# Reading a nanobody interface with a Bacteroidota antitoxin-domain protein

The target is an antitoxin Xre/MbcA/ParS-like toxin-binding domain-containing protein from Bacteroidota, possibly just one domain of it: MGKLEQYFKGEESWIKYSNLFGEDWTNSNFQLKLLEKCNGKLDIAKVIFYHLGENSLKWMDSNVPALDDLTPLECLNDEKLINRLKECLHRFP

The starting binder is a 120-residue nanobody (VHH): QGQLVESGGGLVQPGGSLRLSCADAGSLFSTSPLGWYRQAPGKERELVARIGSGGKTIYADFVKGRFTISRDNAKSTLYLQMNSLKPEDTAMYYCAKLAYDGGRGVLSYWGQGTRVTVSA

A model of the two together, with the target as the first chain:
Amino acid sequence: MGKLEQYFKGEESWIKYSNLFGEDWTNSNFQLKLLEKCNGKLDIAKVIFYHLGENSLKWMDSNVPALDDLTPLECLNDEKLINRLKECLHRFP
Amino acid sequence: QGQLVESGGGLVQPGGSLRLSCADAGSLFSTSPLGWYRQAPGKERELVARIGSGGKTIYADFVKGRFTISRDNAKSTLYLQMNSLKPEDTAMYYCAKLAYDGGRGVLSYWGQGTRVTVSA
């Protein structure tokens, strides 16, 4: 059910949003592990770490209702699902 | 349960200051990112400031250094110091918490708001 990706506002909007994050990114062992789990997508990893901190890796493996019960890790498999994940993250308060 | 209660709003003259507080009676405050949002009558709710669990801050462009967000994890309280207030800052101000429950995921909590009026 690709519902959130229908509201994705495009890559330019995502890049502007994601560039707000990263001051807490120190390339720690945890952060590099998260980056690897995000398939090397630093923009996504920085947003996840900012919001979830030490819970980032657990969340990557959790079924998320807003992702139509997919895990964030599963969303990395194609462009439509990546956009679903990005929109989910953009809606965090 | 994550009930958030804002306080500190009121009527102030342009150029004045207010300090908003948001007390969290729930759990997970110290590991949760927090934010202040505002909504003026007839407008959509907009971000004012965010603070991560590690203390990193993000501000909306209109803040221009006038506001400072901070958190006190020992007291489970979020603050917004508002200086150099302008009539355009008149709005209902809300705090928000994004909590992660390891068993069931991400939960969003919102307060009921505190009113800020900036008027001569």

The site is mostly helical. The nanobody's CDR2 loop lies against target L20, F21, Y50 and the acidic pair E23 and D24, while CDR1 touches target H51. CDR3 covers target L52, N55, K58 and W59 and reaches F92 and P93 at the end of the target chain, where the binder's framework residues Y37 and W110 also meet P93. Numbering runs sequentially along each chain and follows no antibody scheme.

All structures and binding effects here are computed predictions, with no laboratory measurement behind them. Each trial modifies the current lead, meaning the best design so far, and is compared with it.

## CDR3 against the target's tail and W59

Trial 1 changes L to Y at position 98 in CDR3, where the leucine rests against target F92 and P93. Incorporating this change is predicted to reduce affinity, so the starting design remains the current lead. The variant cannot be placed reliably on the target, leaving no contacts to interpret. A larger ring with a polar tip may simply fit this nonpolar spot less well.

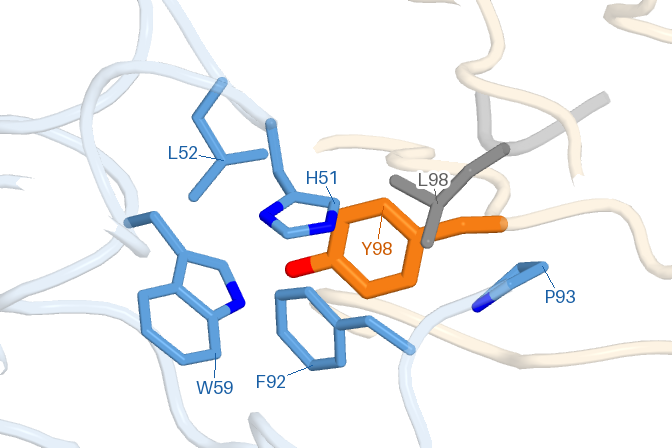
L to Y at binder position 98, with the old side chain in gray, the new one in orange, and target H51, L52, W59, F92 and P93 in blue. Throughout, dashed lines are the polar contacts of just the one model drawn; the description keeps to bonds found in a majority of the models.

Trial 2 changes Y to N at position 100, whose ring lies across target L52, N55, K58 and W59. The predicted binding verdict is worse, and the tyrosine stays. Again there is no dependable pose, but a short polar amide probably cannot cover the surface that an aromatic ring does.

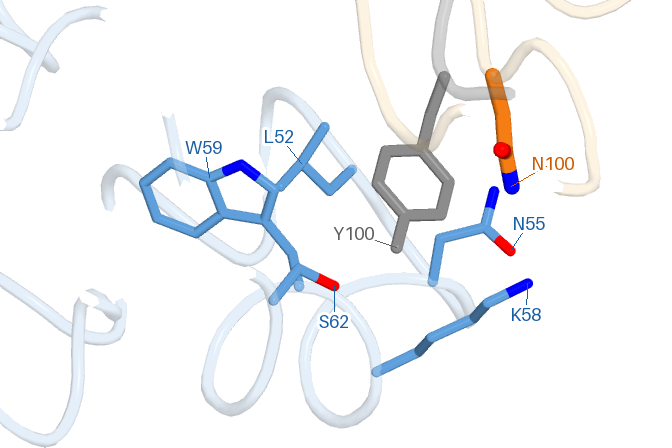
Y to N at binder position 100, beside target L52, N55, K58 and W59.

## CDR2 along the acidic patch

Trial 3 changes K to I at position 56 in CDR2. The lysine lies against target E23, D24 and Y50. Under this variant, interaction with the target is predicted to be strongly favoured, and it becomes the current lead.

Isoleucine keeps the same neighbours, and its backbone makes a hydrogen bond to target Y50. Lysine looks like a natural partner for the acids, yet it forms no salt bridge in the model. A stiffer hydrophobic side chain may pack better on Y50 and steady the backbone.

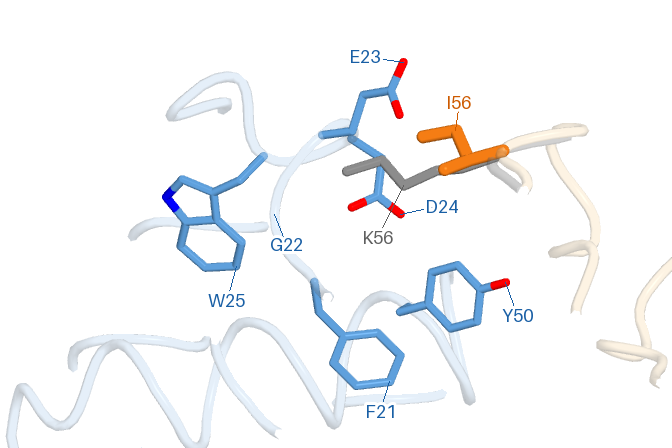
K to I at binder position 56, near target F21, E23, D24 and Y50.

Trial 4 changes I to T at position 56, replacing the side chain that now touches target E23, D24 and Y50. Incorporating threonine is expected to reduce affinity, so isoleucine stays. Threonine still meets both acids and hydrogen bonds to D24, but loses contact with Y50. Both residues branch at the beta carbon, which suggests that nonpolar reach toward Y50 matters more than branching alone.

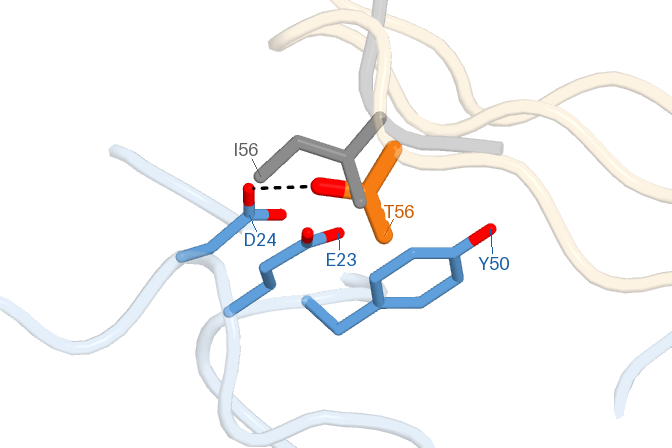
I to T at binder position 56, with target E23, D24 and Y50.

Trial 5 changes G to R at position 54, a CDR2 glycine with no consistent target contact. The computed verdict is improved binding, and the change joins the current lead. Arginine lies against target D24 and F49, forms a salt bridge with D24, and hydrogen bonds to the backbone of target F49 and Y50. Its length and its positive, donor-rich tip probably let an idle position engage both the acid and the backbone.

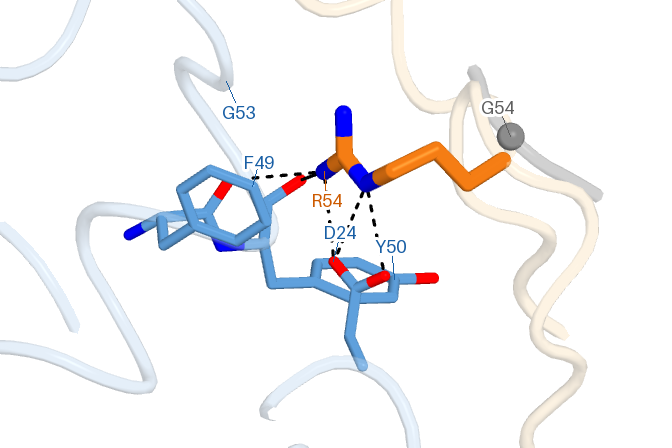
G to R at binder position 54, with target D24, F49, Y50 and G53.

Trial 6 changes R to W at position 54, where the arginine links target D24, F49 and Y50. Under the tryptophan variant, interaction is predicted to be strongly disfavoured, and arginine is kept. Tryptophan touches only F49. The salt bridge and hydrogen bonds are gone, and aromatic contact apparently cannot replace them.

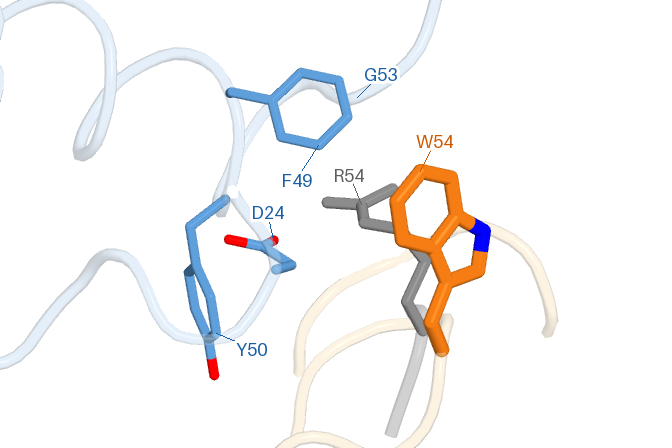
R to W at binder position 54, beside target D24, F49 and Y50.

Trial 7 changes R to S at position 54, starting from the same contacts with target D24, F49 and Y50. Incorporating serine lowers the predicted affinity, so the current lead holds. Serine only grazes D24. It can donate a hydrogen bond, but it has no charge and is probably too short to reach arginine's partners.

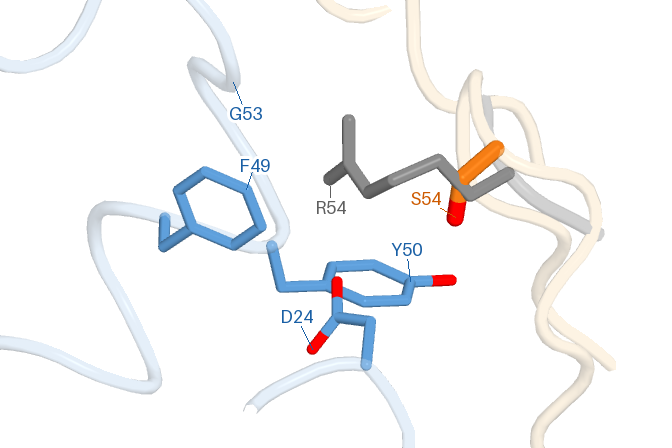
R to S at binder position 54, near target D24, F49 and Y50.

## CDR2 at target Y50, and the flanks of CDR3

Trial 8 makes two changes, G to Y at position 52 in CDR2 and S to F at position 108 in CDR3. The glycine's backbone hydrogen bonds to target Y50, and the serine touches target P93. The predicted binding verdict is much worse, and neither change is kept. No trustworthy pose emerges. Either ring could crowd the interface, but their effects cannot be separated.

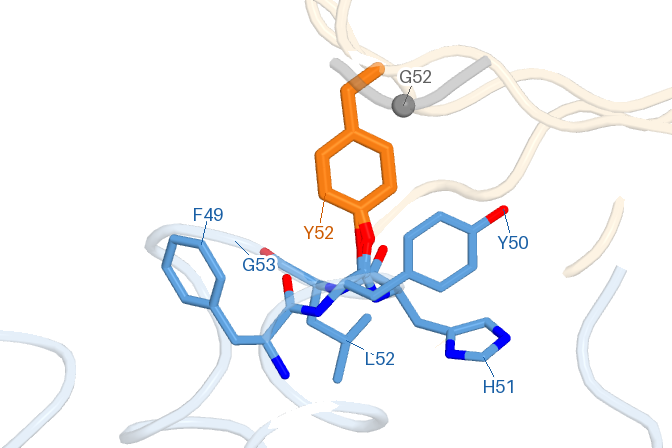
G to Y at binder position 52, with target F49, Y50, H51, L52 and G53.

Trial 9 changes only G to L at position 52, the glycine bonded to target Y50. Under this variant, interaction is expected to be strongly disfavoured, and the current lead is unchanged. The model again fails to settle on a binding geometry. A bulky nonpolar group may be hard to accommodate here, since it takes up room without offering a hydrogen bond.

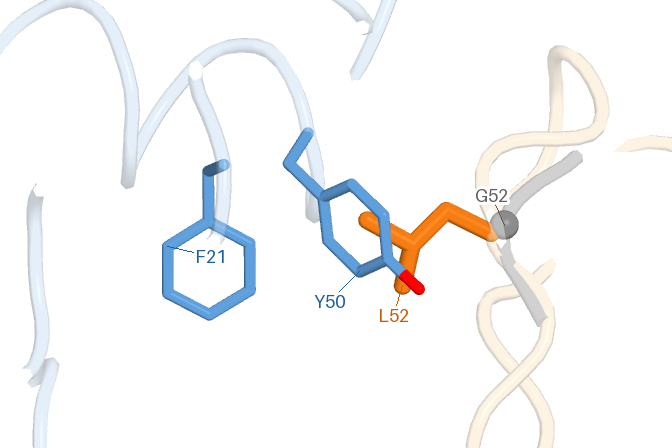
G to L at binder position 52, laid onto the earlier design's pose beside target F21 and Y50.

Trial 10 pairs G to N at position 52 with A to T at position 96 in CDR3. The glycine has its backbone bond to target Y50, and in the current lead the alanine touches target P93. Incorporating the pair is predicted to boost affinity, and both changes are carried forward.

Asparagine keeps the backbone bond, rests against Y50, and adds hydrogen bonds to target D24 and the Y50 backbone. Threonine touches P93 as alanine did. Nearby, binder R50 gains contact with target Y50, and binder I56 shows its backbone bond to that tyrosine again, a bond that comes and goes between models. The asparagine's polar network is a plausible explanation, although neither change is tested alone.

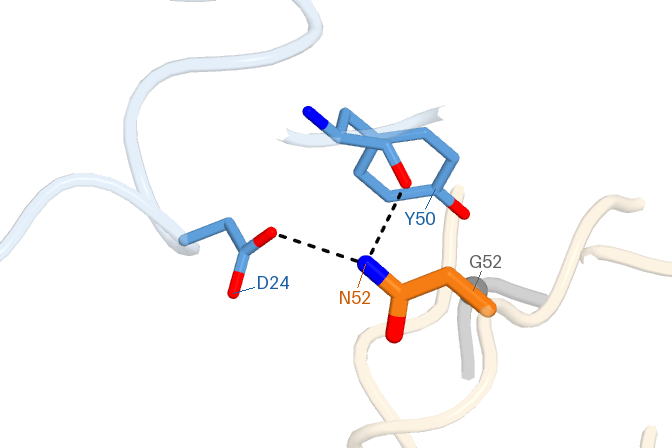
G to N at binder position 52, with target D24 and Y50.

Trial 11 changes V to A at position 106 in CDR3, where the valine now contacts target L52, W59 and F92. The computed binding verdict is about steady, and the current lead keeps valine. Alanine only brushes L52 and W59, and binder L98 loses target P93. Meanwhile, binder R50 gains hydrogen bonds to target Y17 and the P93 backbone. Those gains may offset the losses, or the valine's packing may contribute little.

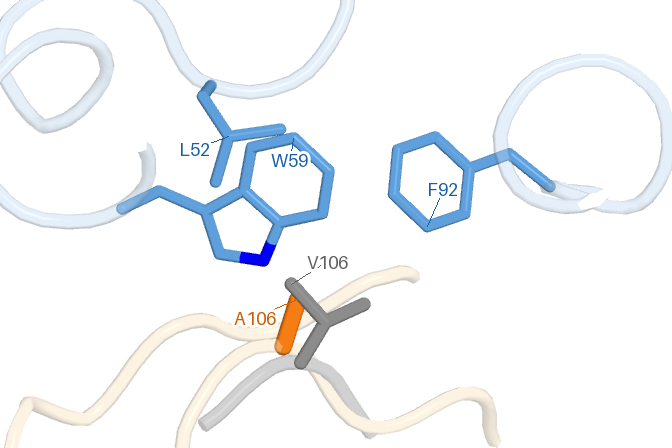
V to A at binder position 106, beside target L52, W59 and F92.

Trial 12 changes N to M at position 52, where the asparagine hydrogen bonds to target D24 and Y50. Under the methionine variant, modelled interaction is strongly disfavoured, so asparagine stays. The pose is too uncertain to read. Methionine is longer and lacks the amide's hydrogen-bonding groups, so, like leucine, it may bring nonpolar bulk to a spot that suits a compact polar residue.

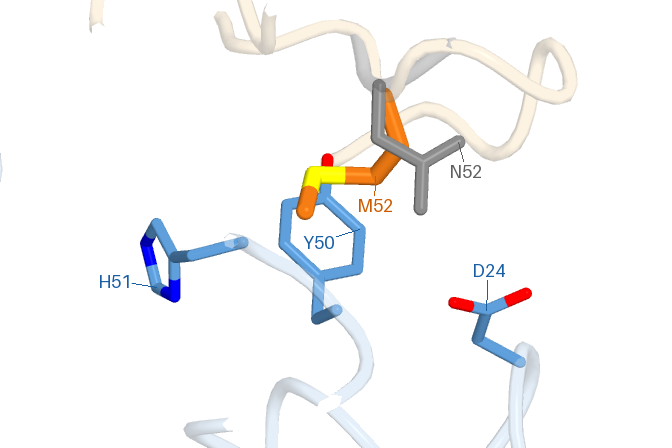
N to M at binder position 52, laid onto the earlier design's pose near target D24, Y50 and H51.

## The W59 face and the F21 patch

Trial 13 combines I to L at position 58 in CDR2 with Y to H at position 100 in CDR3. The isoleucine sits on target L20, F21 and Y50, and the tyrosine on target L52, N55 and W59. Incorporating both is expected to reduce affinity, and neither is kept. Each new residue touches the same partners as its predecessor, so the contacts do not explain the drop or show which change causes it.

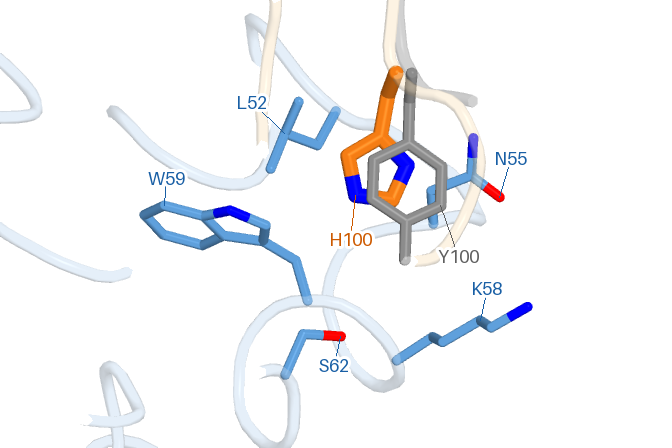
Y to H at binder position 100, with target L52, N55, K58 and W59.

Trial 14 combines R to F at position 50 in CDR2 with Y to W at position 100. The arginine contacts target F21 and Y50 and hydrogen bonds to the target's F92 backbone, while the tyrosine covers target L52, N55 and W59. The predicted binding verdict is much worse, and the current lead stands.

Phenylalanine touches only target P93, and tryptophan trades target L52 for K58 while keeping N55 and W59. Losing the arginine's link between the target's helices and tail could be costly, but the tryptophan may share the blame.

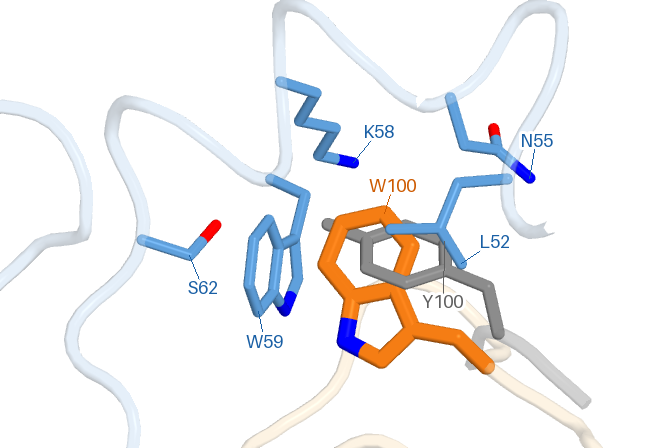
Y to W at binder position 100, near target L52, N55, K58 and W59.

Trial 15 changes Y to R at position 100 alone, again replacing the ring on target L52, N55 and W59. Under this variant, interaction is predicted to be strongly disfavoured, and tyrosine stays. Arginine retains only L52 and the nanobody shifts, with binder V106 leaving target W59 and binder W110 leaving target P93. This suggests that the tyrosine helps position the binder beyond its immediate neighbours.

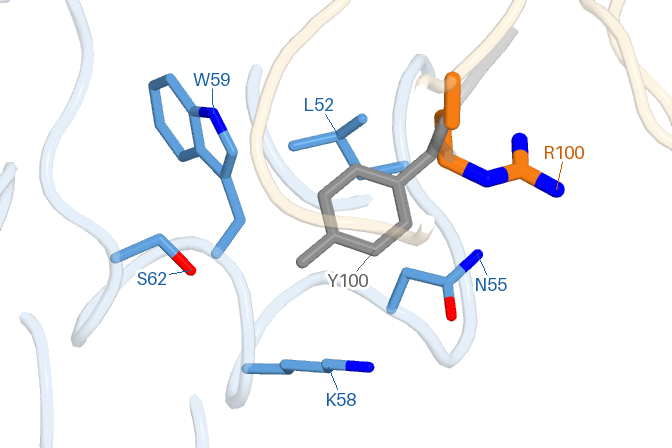
Y to R at binder position 100, beside target L52, N55, K58 and W59.

## Around target Y50 and H51

Trial 16 changes P to A at position 33 in CDR1, where the proline touches target H51. Incorporating alanine is predicted to leave affinity about the same, so proline remains. Alanine also touches H51, although binder Y100 loses contact with target L52. The proline ring itself appears to be dispensable.

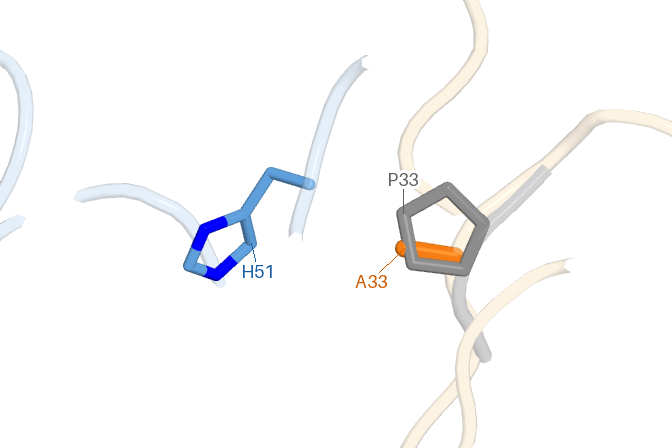
P to A at binder position 33, next to target H51.

Trial 17 changes N to D at position 52, replacing the amide that bonds to target D24 and Y50. The computed binding verdict is much worse, and asparagine is kept.

Aspartate still touches Y50, but loses the hydrogen bonds and puts a negative charge close to D24. Binder R54 loses its hold on target F49, and binder R50 gives up target Y50 while gaining a hydrogen bond to target H51. Aspartate and asparagine are nearly the same shape, so charge repulsion and the missing hydrogen-bond donor are the likely causes.

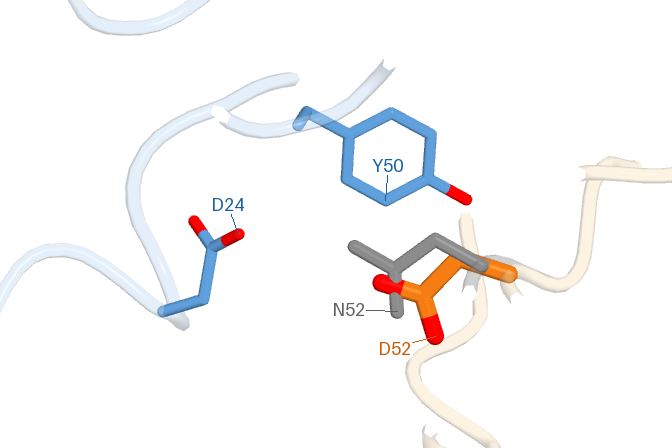
N to D at binder position 52, with target D24 and Y50.

Trial 18 changes L to H at position 98, where the leucine now contacts target H51, F92 and P93. Under the histidine variant, interaction is expected to be disfavoured, and leucine stays. Histidine keeps the same neighbours, and binder R50 even gains a hydrogen bond to the P93 backbone, so the contacts alone do not explain the result. As with tyrosine, a flat, partly polar ring may suit this spot less well than leucine.

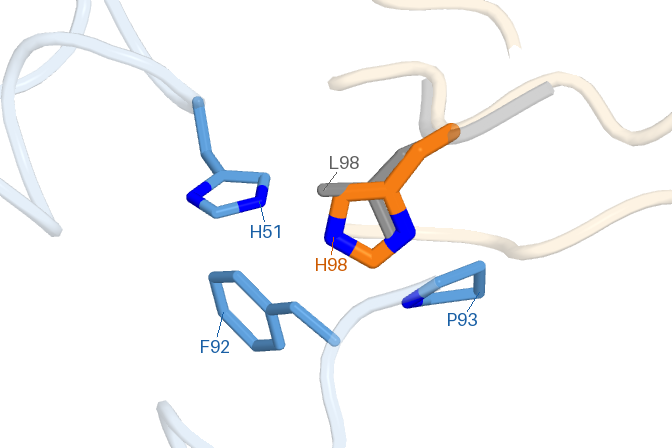
L to H at binder position 98, beside target H51, F92 and P93.

## The interface as a whole

The best design overall carries G to N at position 52, G to R at position 54, K to I at position 56 and A to T at position 96. It is predicted to bind far better than the start, and its interface is modelled with confidence.

Its sequence is: QGQLVESGGGLVQPGGSLRLSCADAGSLFSTSPLGWYRQAPGKERELVARINSRGITIYADFVKGRFTISRDNAKSTLYLQMNSLKPEDTAMYYCTKLAYDGGRGVLSYWGQGTRVTVSA

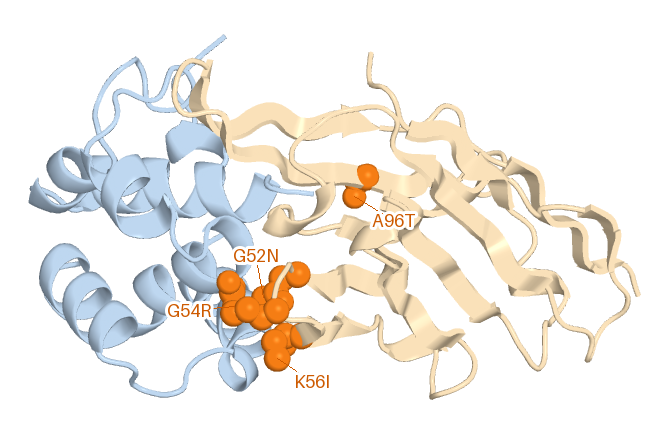
The whole final complex, with the target in pale blue, the binder in pale orange, and the side chains that differ from the start as orange spheres.

The predictions favour a CDR2 that engages target D24 and Y50 together. That means arginine at binder position 54 for the salt bridge and backbone bonds, and isoleucine at 56 for nonpolar contact with Y50. At 52 they favour a compact, neutral hydrogen-bonding residue, with the caveat that asparagine's advantage over glycine is seen only alongside threonine at 96.

In CDR3, they favour leucine at 98 against target F92 and P93, and tyrosine at 100 across target L52, N55 and W59. Binder R50 and I58 are sensible to keep, though neither is changed alone. Binder positions 33 and 106 are more forgiving, each accepting alanine with little predicted effect.

On the same evidence, avoid nonpolar bulk or negative charge at binder position 52, replacements at 54 that give up the salt bridge, and lysine or threonine at 56. Polar rings at 98 and polar or charged side chains without a ring at 100 are also predicted to weaken binding.